Student: The target is rat serine protease inhibitor Kazal-type 6: QGGQDKRGWITRSEGRFPGKGVLRHRLFQINCGEFRDPKVFCTRESDPLCGSDGQTYGNKCAFCKALEKSSGKINLKHRGKC

The starting design is an antibody Fv, numbered sequentially along each chain: VH: QVQLQESGPGLVKPSETLSLTCTVSGFSVSDEELHWVRQAPGKGLEWLGVIINGRKTIYNTPFTSRLTISVDTSKNQFSLKLSSVTAADTAVYYCARDDPFVILHWGQGTLVTVSS VL: EIVLTQSPDFQSVTPKEKVTITCRASQSVSFTLHWYQQKPDQSPKLLIKHADTLESGIPSRFSGSGSGTDFTLTINSLEAEDAATYYCQQSNSYPLTFGQGTKLEIK

Predicted structure:
């Protein structure tokens, strides 16, 4: 199954031979889960993410809050700071 | 354009409550992390606390019993009240906006003197 | 609470020279260390965010480096208008804390 996931999980190699073919899934979209709940507040622990808007977000929670505010217009560009 | 402006009395008597208002434009007070920071004359910057999305407050430890930060969404303002003030509370008080996880926009600051 | 210790407290510097200011955190703040400039009677002004990212509109003679506990602000070829007090600030955890400040004067 050689398809690419849209953003955060990638696929794959075609294993035509037994014992070979490691699928590498790219996680392209981030699962915001609990951070969509407006009652959940972010800690400040650093795990930076770079957004498609060119902003560095201090952690997943901060990124997810910004994604929600943007109505989904911001995407994850890559992990780490911009 | 983002702007923040502090207002309030410049002189407060000891034991009374220091009350300041920050009027903002360019964003909604209910959508942001908004901070108060002060600076005593000749001294460094001291973080007082934050209100997050108009709802959750976190105060620096020495101030937890005396400090209240709140919002007034109808006026797009947030405020600071510091009770039982002494001369040690004389400082320039700044309101500021966090974006994201970096305090970026500061008001001009207002000096509050605590004196009889 | 994360304590930030700056060095030096004060430095008198000749124009055009390179200036280095350090900030040491009592525990790791990863990259969430920022630098501010404050001139007399003015609000602090953000110079460097996230350890090494120059804020828009700030002259390129300013740069930042470091991660974890040890951070440096560098001014390459000091200008007269750079006379100010400089603060580092961490935003990794509450309470937010500032270094004690470094005052730069021009000789």
């Amino acid at each position: 199954q050689g398809g690419q996931d849209k953003r955060g999980w990638i696929t794959r190699s075609e294993g035509r031979f037994p014992g070979k073919g490691v699928l590498r899934h790219r996680l392209f979209q981030i699962n915001c889960g609990e951070f969509r709940d407006p009652k959940v507040f972010c800690t400040r622990e650093s795990d930076p993410l770079c957004g498609s808007d060119g902003q560095t977000y201090g952690n997943k929670c901060a990124f997810c809050k910004a994604l929600e505010k943007s109505s989904g217009k911001i995407n994850l560009k890559h992990r780490g700071k911009c | 354009q983002v702007q923040l402006q502090e207002s309030g009395p410049g002189l407060v008597k000891p034991s009374e409550t220091l009350s300041l208002t920050c009027t903002v434009s360019g964003f909604s007070v209910s959508d942001e992390e908004l901070h108060w920071v002060r600076q005593a004359p000749g001294k460094g910057l001291e973080w007082l606390g934050v209100i997050i999305n108009g709802r959750k407050t976190i105060y620096n430890t020495p101030f937890t019993s005396r400090l209240t930060i709140s919002v007034d969404t109808s006026k797009n303002q947030f405020s600071l009240k510091l009770s039982s003030v002494t001369a040690a509370d004389t400082a320039v008080y700044y309101c500021a906006r966090d974006d994201p996880f970096v305090i970026l926009h500061w008001g001009q600051g207002t000096l509050v003197t605590v004196s009889s | 609470e994360i304590v930030l210790t700056q060095s030096p407290d004060f430095q008198s510097v000749t124009p055009k020279e390179k200036v280095t200011i350090t900030c040491r955190a009592s525990q790791s703040v990863s990259f969430t260390l920022h630098w501010y400039q404050q001139k007399p009677d003015q609000s602090p002004k953000l110079l460097i965010k996230h350890a090494d990212t120059l804020e828009s509109g700030i002259p390129s003679r300013f740069s930042g480096s470091g991660s974890g506990t040890d951070f440096t602000l560098t001014i390459n070829s000091l200008e007269a208008e750079d006379a100010a007090t400089y603060y580092c600030q961490q935003s990794n955890s509450y309470p937010l804390t500032f270094g004690q400040g470094t005052k730069l004067e021009i000789k």

How does it sit on the target?

Tutor: All structures and binding effects here are computed from predicted complexes, not measured. Target Arg44 forms salt bridges with heavy Glu33 and Asp98 and a hydrogen bond with light Tyr94. Heavy Phe101 lies against that arginine and target Cys42, Gly58, Asn59 and Ala62. Heavy Ile52 and Lys56 meet target Phe41, while heavy Glu32 pairs with target Lys69 and light Asp52 with target Lys81.

Student: What does light His50→Trp do in CDR-L2?

Tutor: It is predicted to improve binding, and this mutant becomes the parent sequence. Histidine rests against target Thr56, whereas tryptophan also reaches Gly58. Glycine leaves the backbone accessible, which probably suits a broad, flat ring. Heavy Phe101 also gains a backbone hydrogen bond to target Arg44.

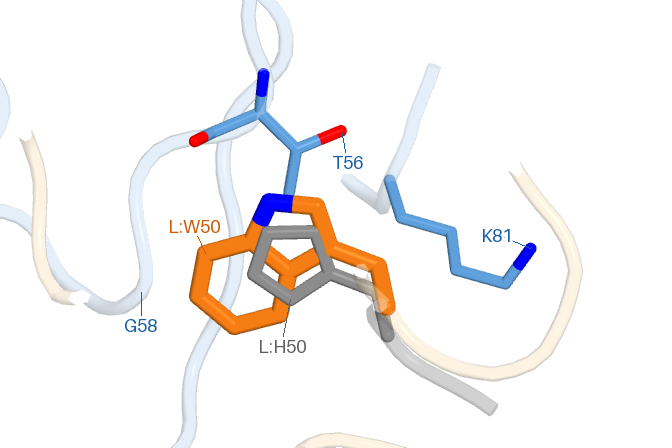
Light His50→Trp, with the old side chain gray, the new one orange, and target Thr56, Gly58 and Lys81 blue. The close-ups each come from a single predicted structure, whose polar contacts are dashed; the discussion ignores those that don't recur across predictions.

Student: And heavy Pro100→Tyr, in CDR-H3?

Tutor: That is computed to be favorable and is carried forward. Tyrosine keeps proline's contact with target Tyr57 and extends to Ala66 on the target helix. Light Leu96 now meets target Arg44, though heavy Phe101 loses its new hydrogen bond. Either the added reach or release from proline's backbone constraint could be responsible.

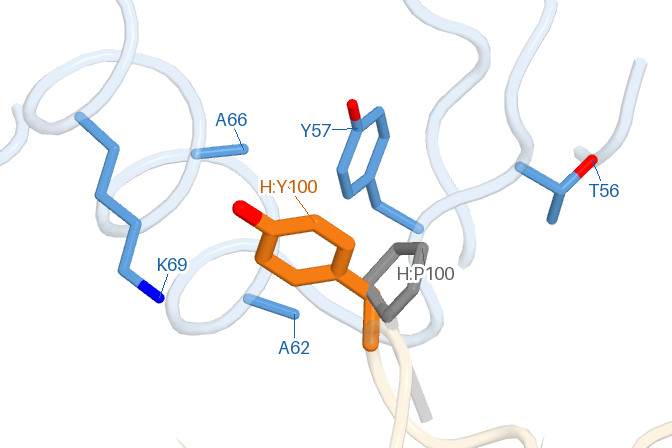
Heavy Pro100→Tyr beside target Tyr57, Ala62 and Ala66.

Student: How does heavy Ile52→Tyr fare in CDR-H2?

Tutor: It is inferior by the score, so isoleucine stays. Isoleucine touches target Phe41; tyrosine adds Val40, Cys42 and Lys65, hydrogen bonding to the valine backbone and the lysine. However, heavy Arg55 leaves target Phe41, and light Lys49 loses its bond to target Gln55. With so much gained, the contacts do not readily explain the decline.

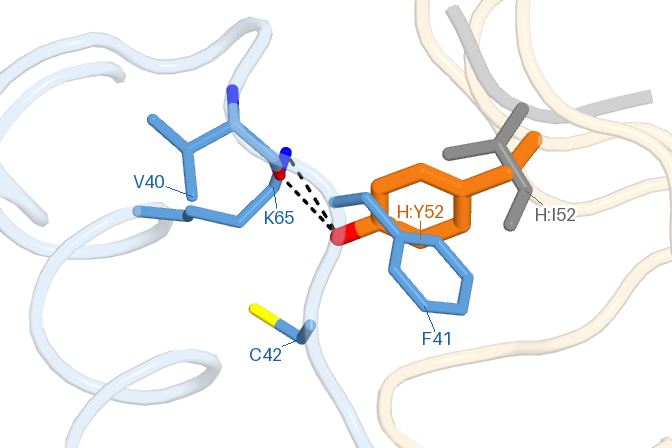
Heavy Ile52→Tyr among target Val40, Phe41, Cys42 and Lys65.

Student: What about heavy Asn53→Trp with light Ser91→Ala?

Tutor: The pair is expected to enhance affinity slightly, and both join the parent sequence. In CDR-H2, asparagine only grazes target Pro38 and Phe41, while tryptophan lies against Phe41 and Lys65. In CDR-L3, serine's marginal contact with target Arg44 becomes a hydrogen bond from alanine's backbone. Either replacement could supply the small gain.

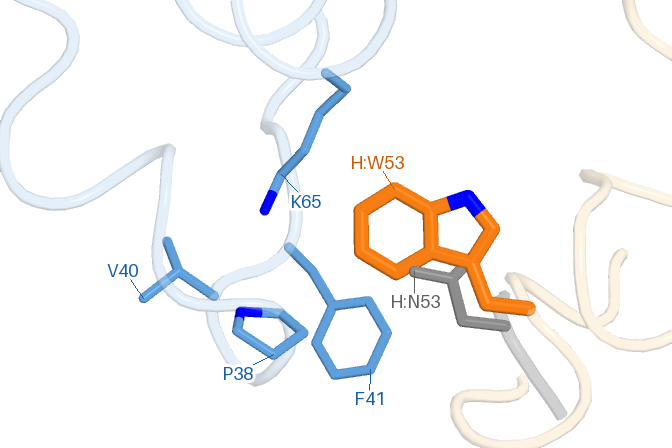
Heavy Asn53→Trp near target Pro38, Phe41 and Lys65.

Student: What happens with the reversion light Trp50→His?

Tutor: It is predicted to impair binding, so tryptophan remains. The larger ring now spans target Thr56, Tyr57 and Gly58, of which histidine keeps only Thr56. A new backbone hydrogen bond to target Lys81 and heavy-chain contacts with the target's N-terminus apparently cannot make up for that coverage.

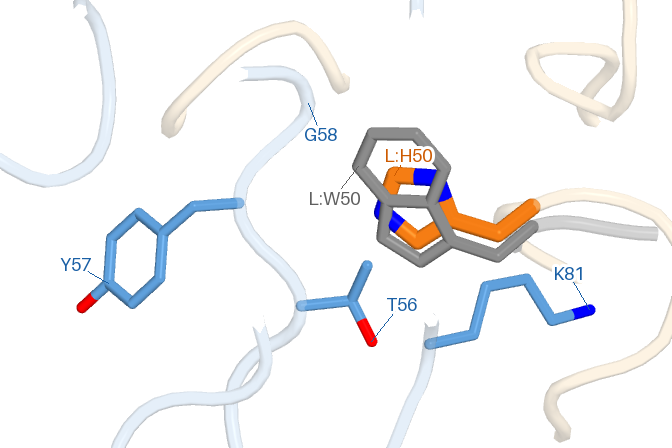
Light Trp50→His with target Thr56, Tyr57, Gly58 and Lys81.

Student: And heavy Ile52→Leu together with light Trp50→Ser?

Tutor: This mutant is far inferior by the score and is dropped. Leucine meets target Phe41 as isoleucine does, but serine gives up the stretch from target Thr56 to Gly58, scarcely reaching Thr56 and Lys81. Losing the ring is a likely cause, though heavy Arg55 also moves close to the like charge of target Lys39.

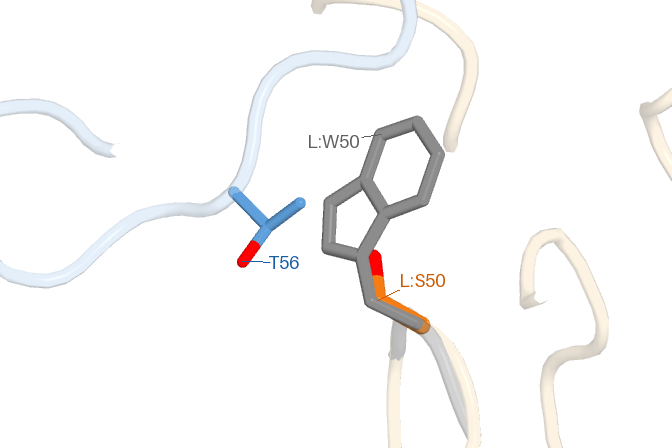
Light Trp50→Ser near target Thr56, with the old binder overlaid on the new pose.

Student: What does heavy Lys56→Phe do?

Tutor: It is computed to be unfavorable, and lysine is retained. Both side chains contact target Phe41 from CDR-H2, so the ring finds no new partner. Meanwhile, neighboring heavy Arg55 loses its contact with target Phe41 and its hydrogen bond to the target Pro38 backbone, which may account for the cost.

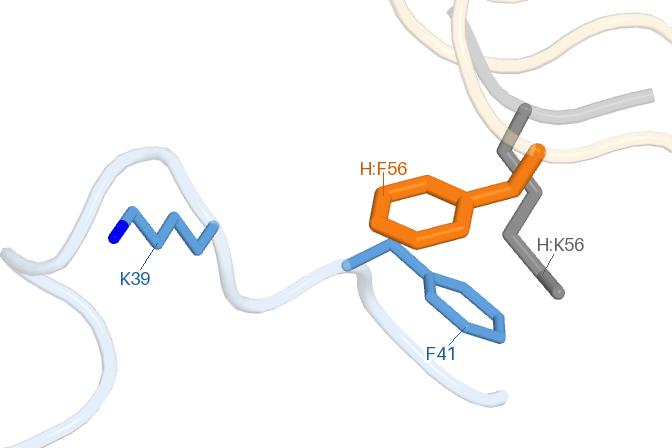
Heavy Lys56→Phe beside target Lys39 and Phe41.

Student: Suppose heavy Trp53→Asn, heavy Tyr100→Pro and light Trp50→His come together?

Tutor: They are expected to reduce affinity greatly, and none is kept. Asparagine loses target Lys65 and only brushes Phe41. Proline holds target Tyr57 but gives up Ala62 and Ala66. Histidine bonds to the target Thr56 backbone but no longer covers Tyr57 or Gly58. Shrinking all these patches probably explains the fall, though their shares cannot be separated.

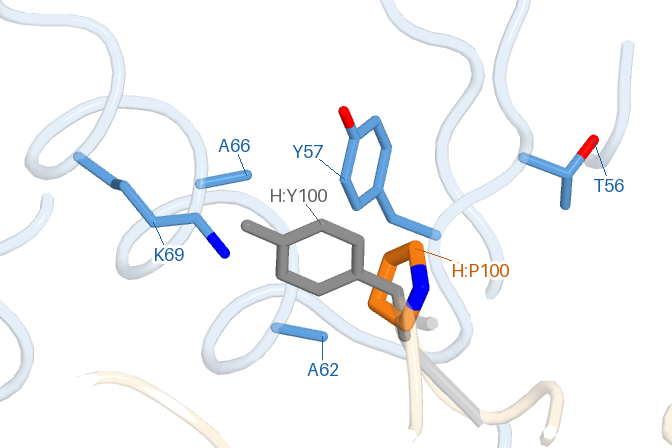
Heavy Tyr100→Pro with target Tyr57, Ala62 and Ala66.

Student: How about heavy Arg55→Val with light Ala91→Ser?

Tutor: The pair is predicted to impair binding, so the parent sequence stands. Valine still touches target Phe41, but its side chain cannot replace arginine's hydrogen bond to the target Pro38 backbone. Serine loses the backbone bond to target Arg44, and light-chain bonds to target Ser46 and Gln55 disappear too. Any of these losses may contribute.

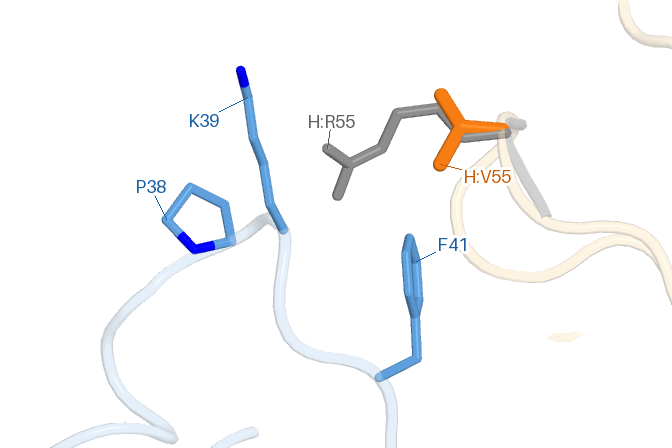
Heavy Arg55→Val near target Pro38, Lys39 and Phe41.

Student: What comes of heavy Ile52→Gln, heavy Tyr100→Met and light Phe31→Trp?

Tutor: The combination is computed to be strongly unfavorable and is set aside. Glutamine trades contact with target Phe41 for a bond to the Cys42 backbone. Methionine lies along target Gln55 and Tyr57, leaving the helix. In CDR-L1, tryptophan keeps target Lys81 but loses Pro48. Each gives up nonpolar contact, a plausible shared cost.

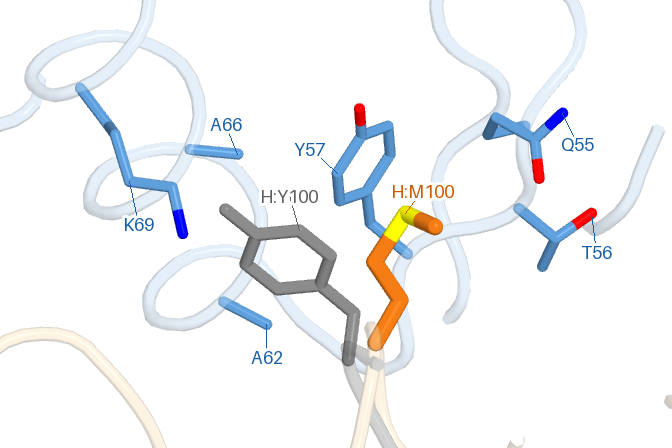
Heavy Tyr100→Met with target Gln55, Tyr57, Ala62 and Ala66.

Student: And heavy Ile52→Val with light Asp52→Tyr?

Tutor: That mutant is expected to reduce affinity sharply, so neither is adopted. Valine retains target Phe41, although heavy Arg55 loses its hold on target Pro38 and Phe41. Tyrosine touches and hydrogen bonds to target Lys81, but cannot form aspartate's salt bridge. The charge may matter, though this pair does not isolate it.

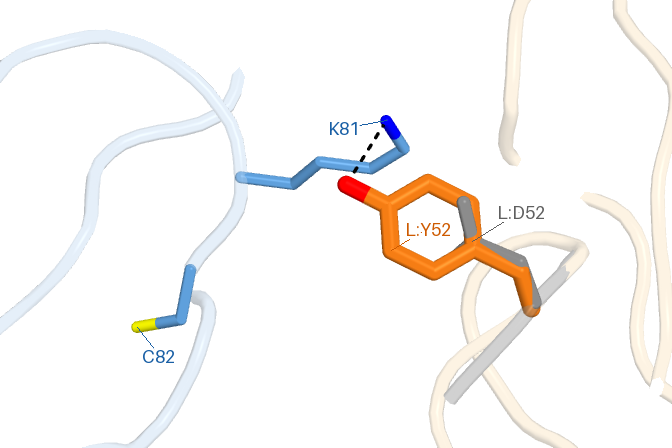
Light Asp52→Tyr beside target Lys81 and Cys82.

Student: What about heavy Trp53→His with light Ala91→Ser?

Tutor: It is slightly inferior by the score, leaving the parent sequence unchanged. The smaller histidine ring keeps target Phe41 but misses Lys65, and serine again lacks the backbone bond to target Arg44. Heavy Tyr100 picks up target Lys65, which perhaps softens the loss.

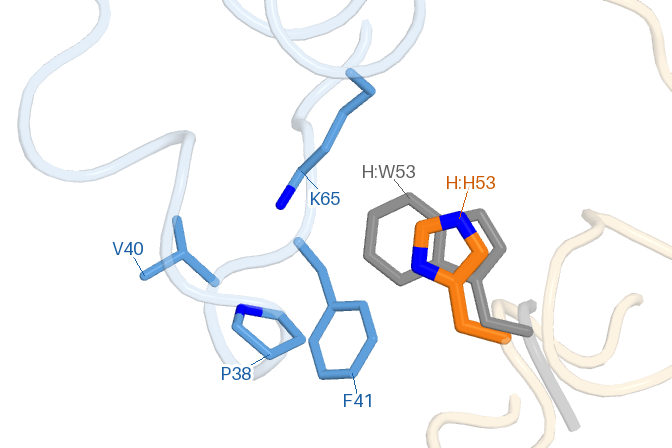
Heavy Trp53→His near target Pro38, Phe41 and Lys65.

Student: How does light Ala91→Gly compare?

Tutor: It is computed to be about neutral, and alanine stays. Glycine makes the same backbone hydrogen bond to target Arg44, so the methyl group seems dispensable. Both residues may allow a backbone placement that serine does not favor here.

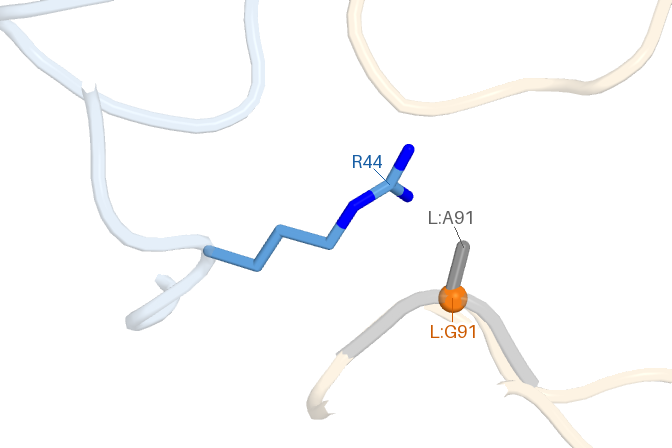
Light Ala91→Gly beside target Arg44.

Student: And heavy Asp99→Gln, in CDR-H3?

Tutor: Predicted binding is essentially unchanged, and aspartate is retained. Neither residue makes a steady contact with the target. The salt bridge from heavy Glu32 to target Lys69 disappears, as do heavy Arg55's contacts with target Pro38 and Phe41, so such losses do not always carry a penalty.

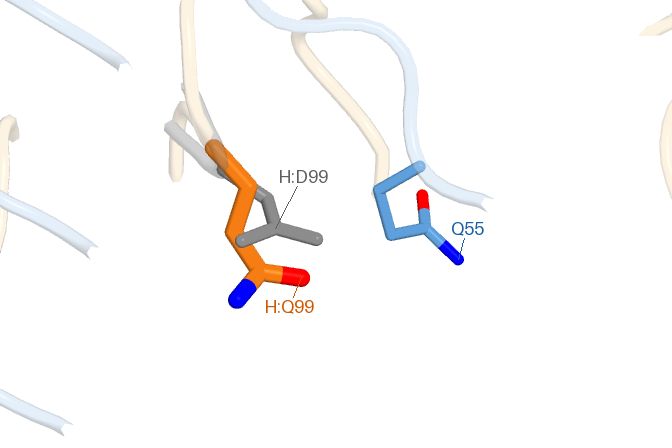
Heavy Asp99→Gln with target Gln55.

Student: What does light Asn92→Tyr do in CDR-L3?

Tutor: It is predicted to impair binding and is discarded. Asparagine skims target Arg44, Glu45 and Ser46, while tyrosine settles against Ser46. Light Trp50 gains target Lys81, and heavy Arg55 loses target Phe41. These contacts offer no clear explanation.

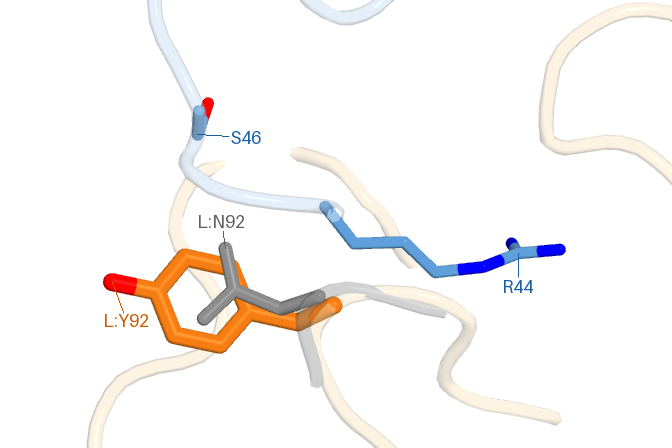
Light Asn92→Tyr near target Arg44 and Ser46.

Student: What about heavy Glu32→Asp, heavy Ile52→Tyr and light Ser30→Asp together?

Tutor: This mutant is superior by the score and becomes the parent sequence. In CDR-H1, the shorter acid preserves the salt bridge to target Lys69. Tyrosine keeps target Phe41, adds Cys42, and hydrogen bonds to the Val40 and Cys42 backbones, which isoleucine's side chain cannot do. In CDR-L1, aspartate keeps the bond to target Ser46 and fits more closely against it. Since this tyrosine is unfavorable alone in an earlier parent sequence, its value may depend on its companions or on the now adjacent heavy Trp53.

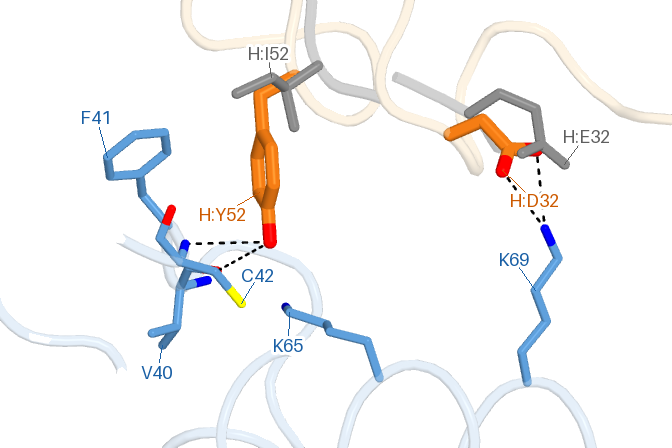
Heavy Ile52→Tyr and Glu32→Asp with target Val40, Phe41, Cys42, Lys65 and Lys69.

Student: How do heavy Tyr52→Trp, heavy Phe101→Gln and light Thr53→Pro fare?

Tutor: They are expected to reduce affinity greatly, and none is carried forward. Tryptophan keeps target Phe41 and Cys42 and adds Lys65, but loses tyrosine's bonds to the backbone. Glutamine bonds to the target Thr43 and Gly58 backbones, yet gives up phenylalanine's snug fit against Cys42, Gly58 and Asn59. Proline, like threonine, hardly reaches target Lys81. The heavy replacements look the likelier causes, although proline could also strain CDR-L2.

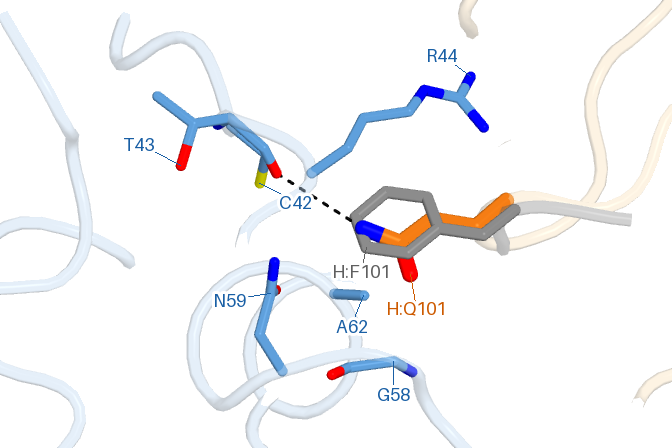
Heavy Phe101→Gln among target Cys42, Thr43, Arg44, Gly58, Asn59 and Ala62.

Student: And heavy Tyr100→Ala?

Tutor: It is about level by the score, so tyrosine stays. Alanine keeps target Tyr57 but loses Ala62, Lys65 and Ala66. Those helix contacts therefore seem dispensable here, and the earlier gain may owe more to removing proline. Alternatively, new contacts from heavy Glu33 to target Phe41 and heavy Tyr52 to target Pro38 may compensate.

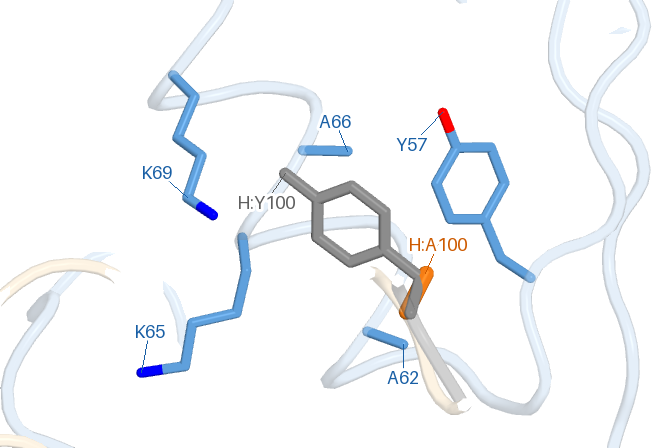
Heavy Tyr100→Ala with target Tyr57, Ala62, Lys65 and Ala66.

Student: What does light Thr32→Ser do in CDR-L1?

Tutor: It is predicted to improve binding and enters the parent sequence. Serine keeps the hydroxyl and drops a methyl group, but both residues merely brush target Ser46, so the contacts do not explain the gain.

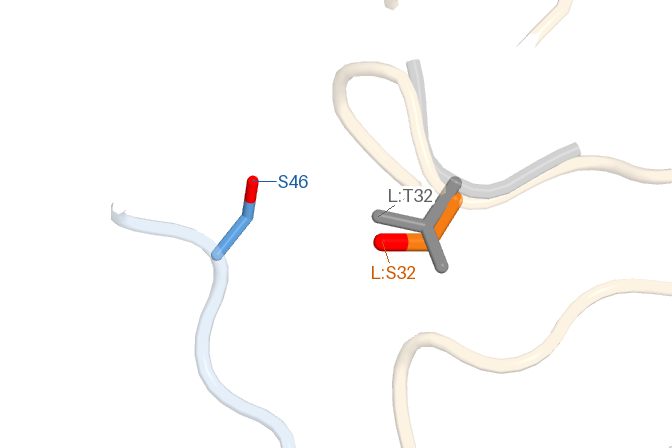
Light Thr32→Ser beside target Ser46.

Student: Which design is best overall?

Tutor: That latest mutant, which is far superior to the start by the score and has a confidently predicted interface. It carries heavy Glu32→Asp, Ile52→Tyr, Asn53→Trp and Pro100→Tyr, with light Ser30→Asp, Thr32→Ser, His50→Trp and Ser91→Ala.

Its sequence is: VH: QVQLQESGPGLVKPSETLSLTCTVSGFSVSDDELHWVRQAPGKGLEWLGVIYWGRKTIYNTPFTSRLTISVDTSKNQFSLKLSSVTAADTAVYYCARDDYFVILHWGQGTLVTVSS VL: EIVLTQSPDFQSVTPKEKVTITCRASQSVDFSLHWYQQKPDQSPKLLIKWADTLESGIPSRFSGSGSGTDFTLTINSLEAEDAATYYCQQANSYPLTFGQGTKLEIK

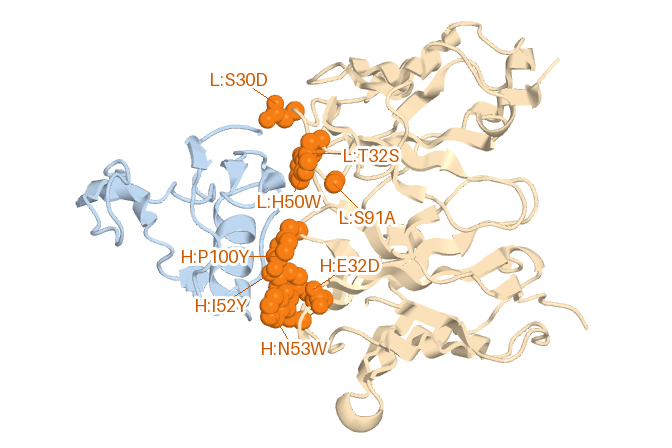
The whole final complex, with the target pale blue, the binder pale orange, and side chains that differ from the start as orange spheres.

Student: So what does this target want from a binder?

Tutor: The predictions favor acids facing its basic residues: heavy Glu33 and Asp98 at target Arg44, heavy Asp32 at target Lys69, and light Asp52 at target Lys81. Light Tyr94 also holds that arginine, as does the backbone of alanine or glycine at light position 91.

They also favor well-placed aromatic rings. The clearest case is light Trp50 over target Thr56 and Gly58. Support for heavy Phe101 beside target Arg44, and for heavy Tyr52 and Trp53 along the target loop from Pro38 to Cys42, comes only from combined replacements. Heavy position 100 accepts tyrosine or alanine, and light position 32 prefers serine to threonine.

The predictions argue against shrinking light Trp50 or putting phenylalanine at heavy position 56 or tyrosine at light position 92. More tentatively, they disfavor making heavy Phe101 polar or removing the charge of light Asp52.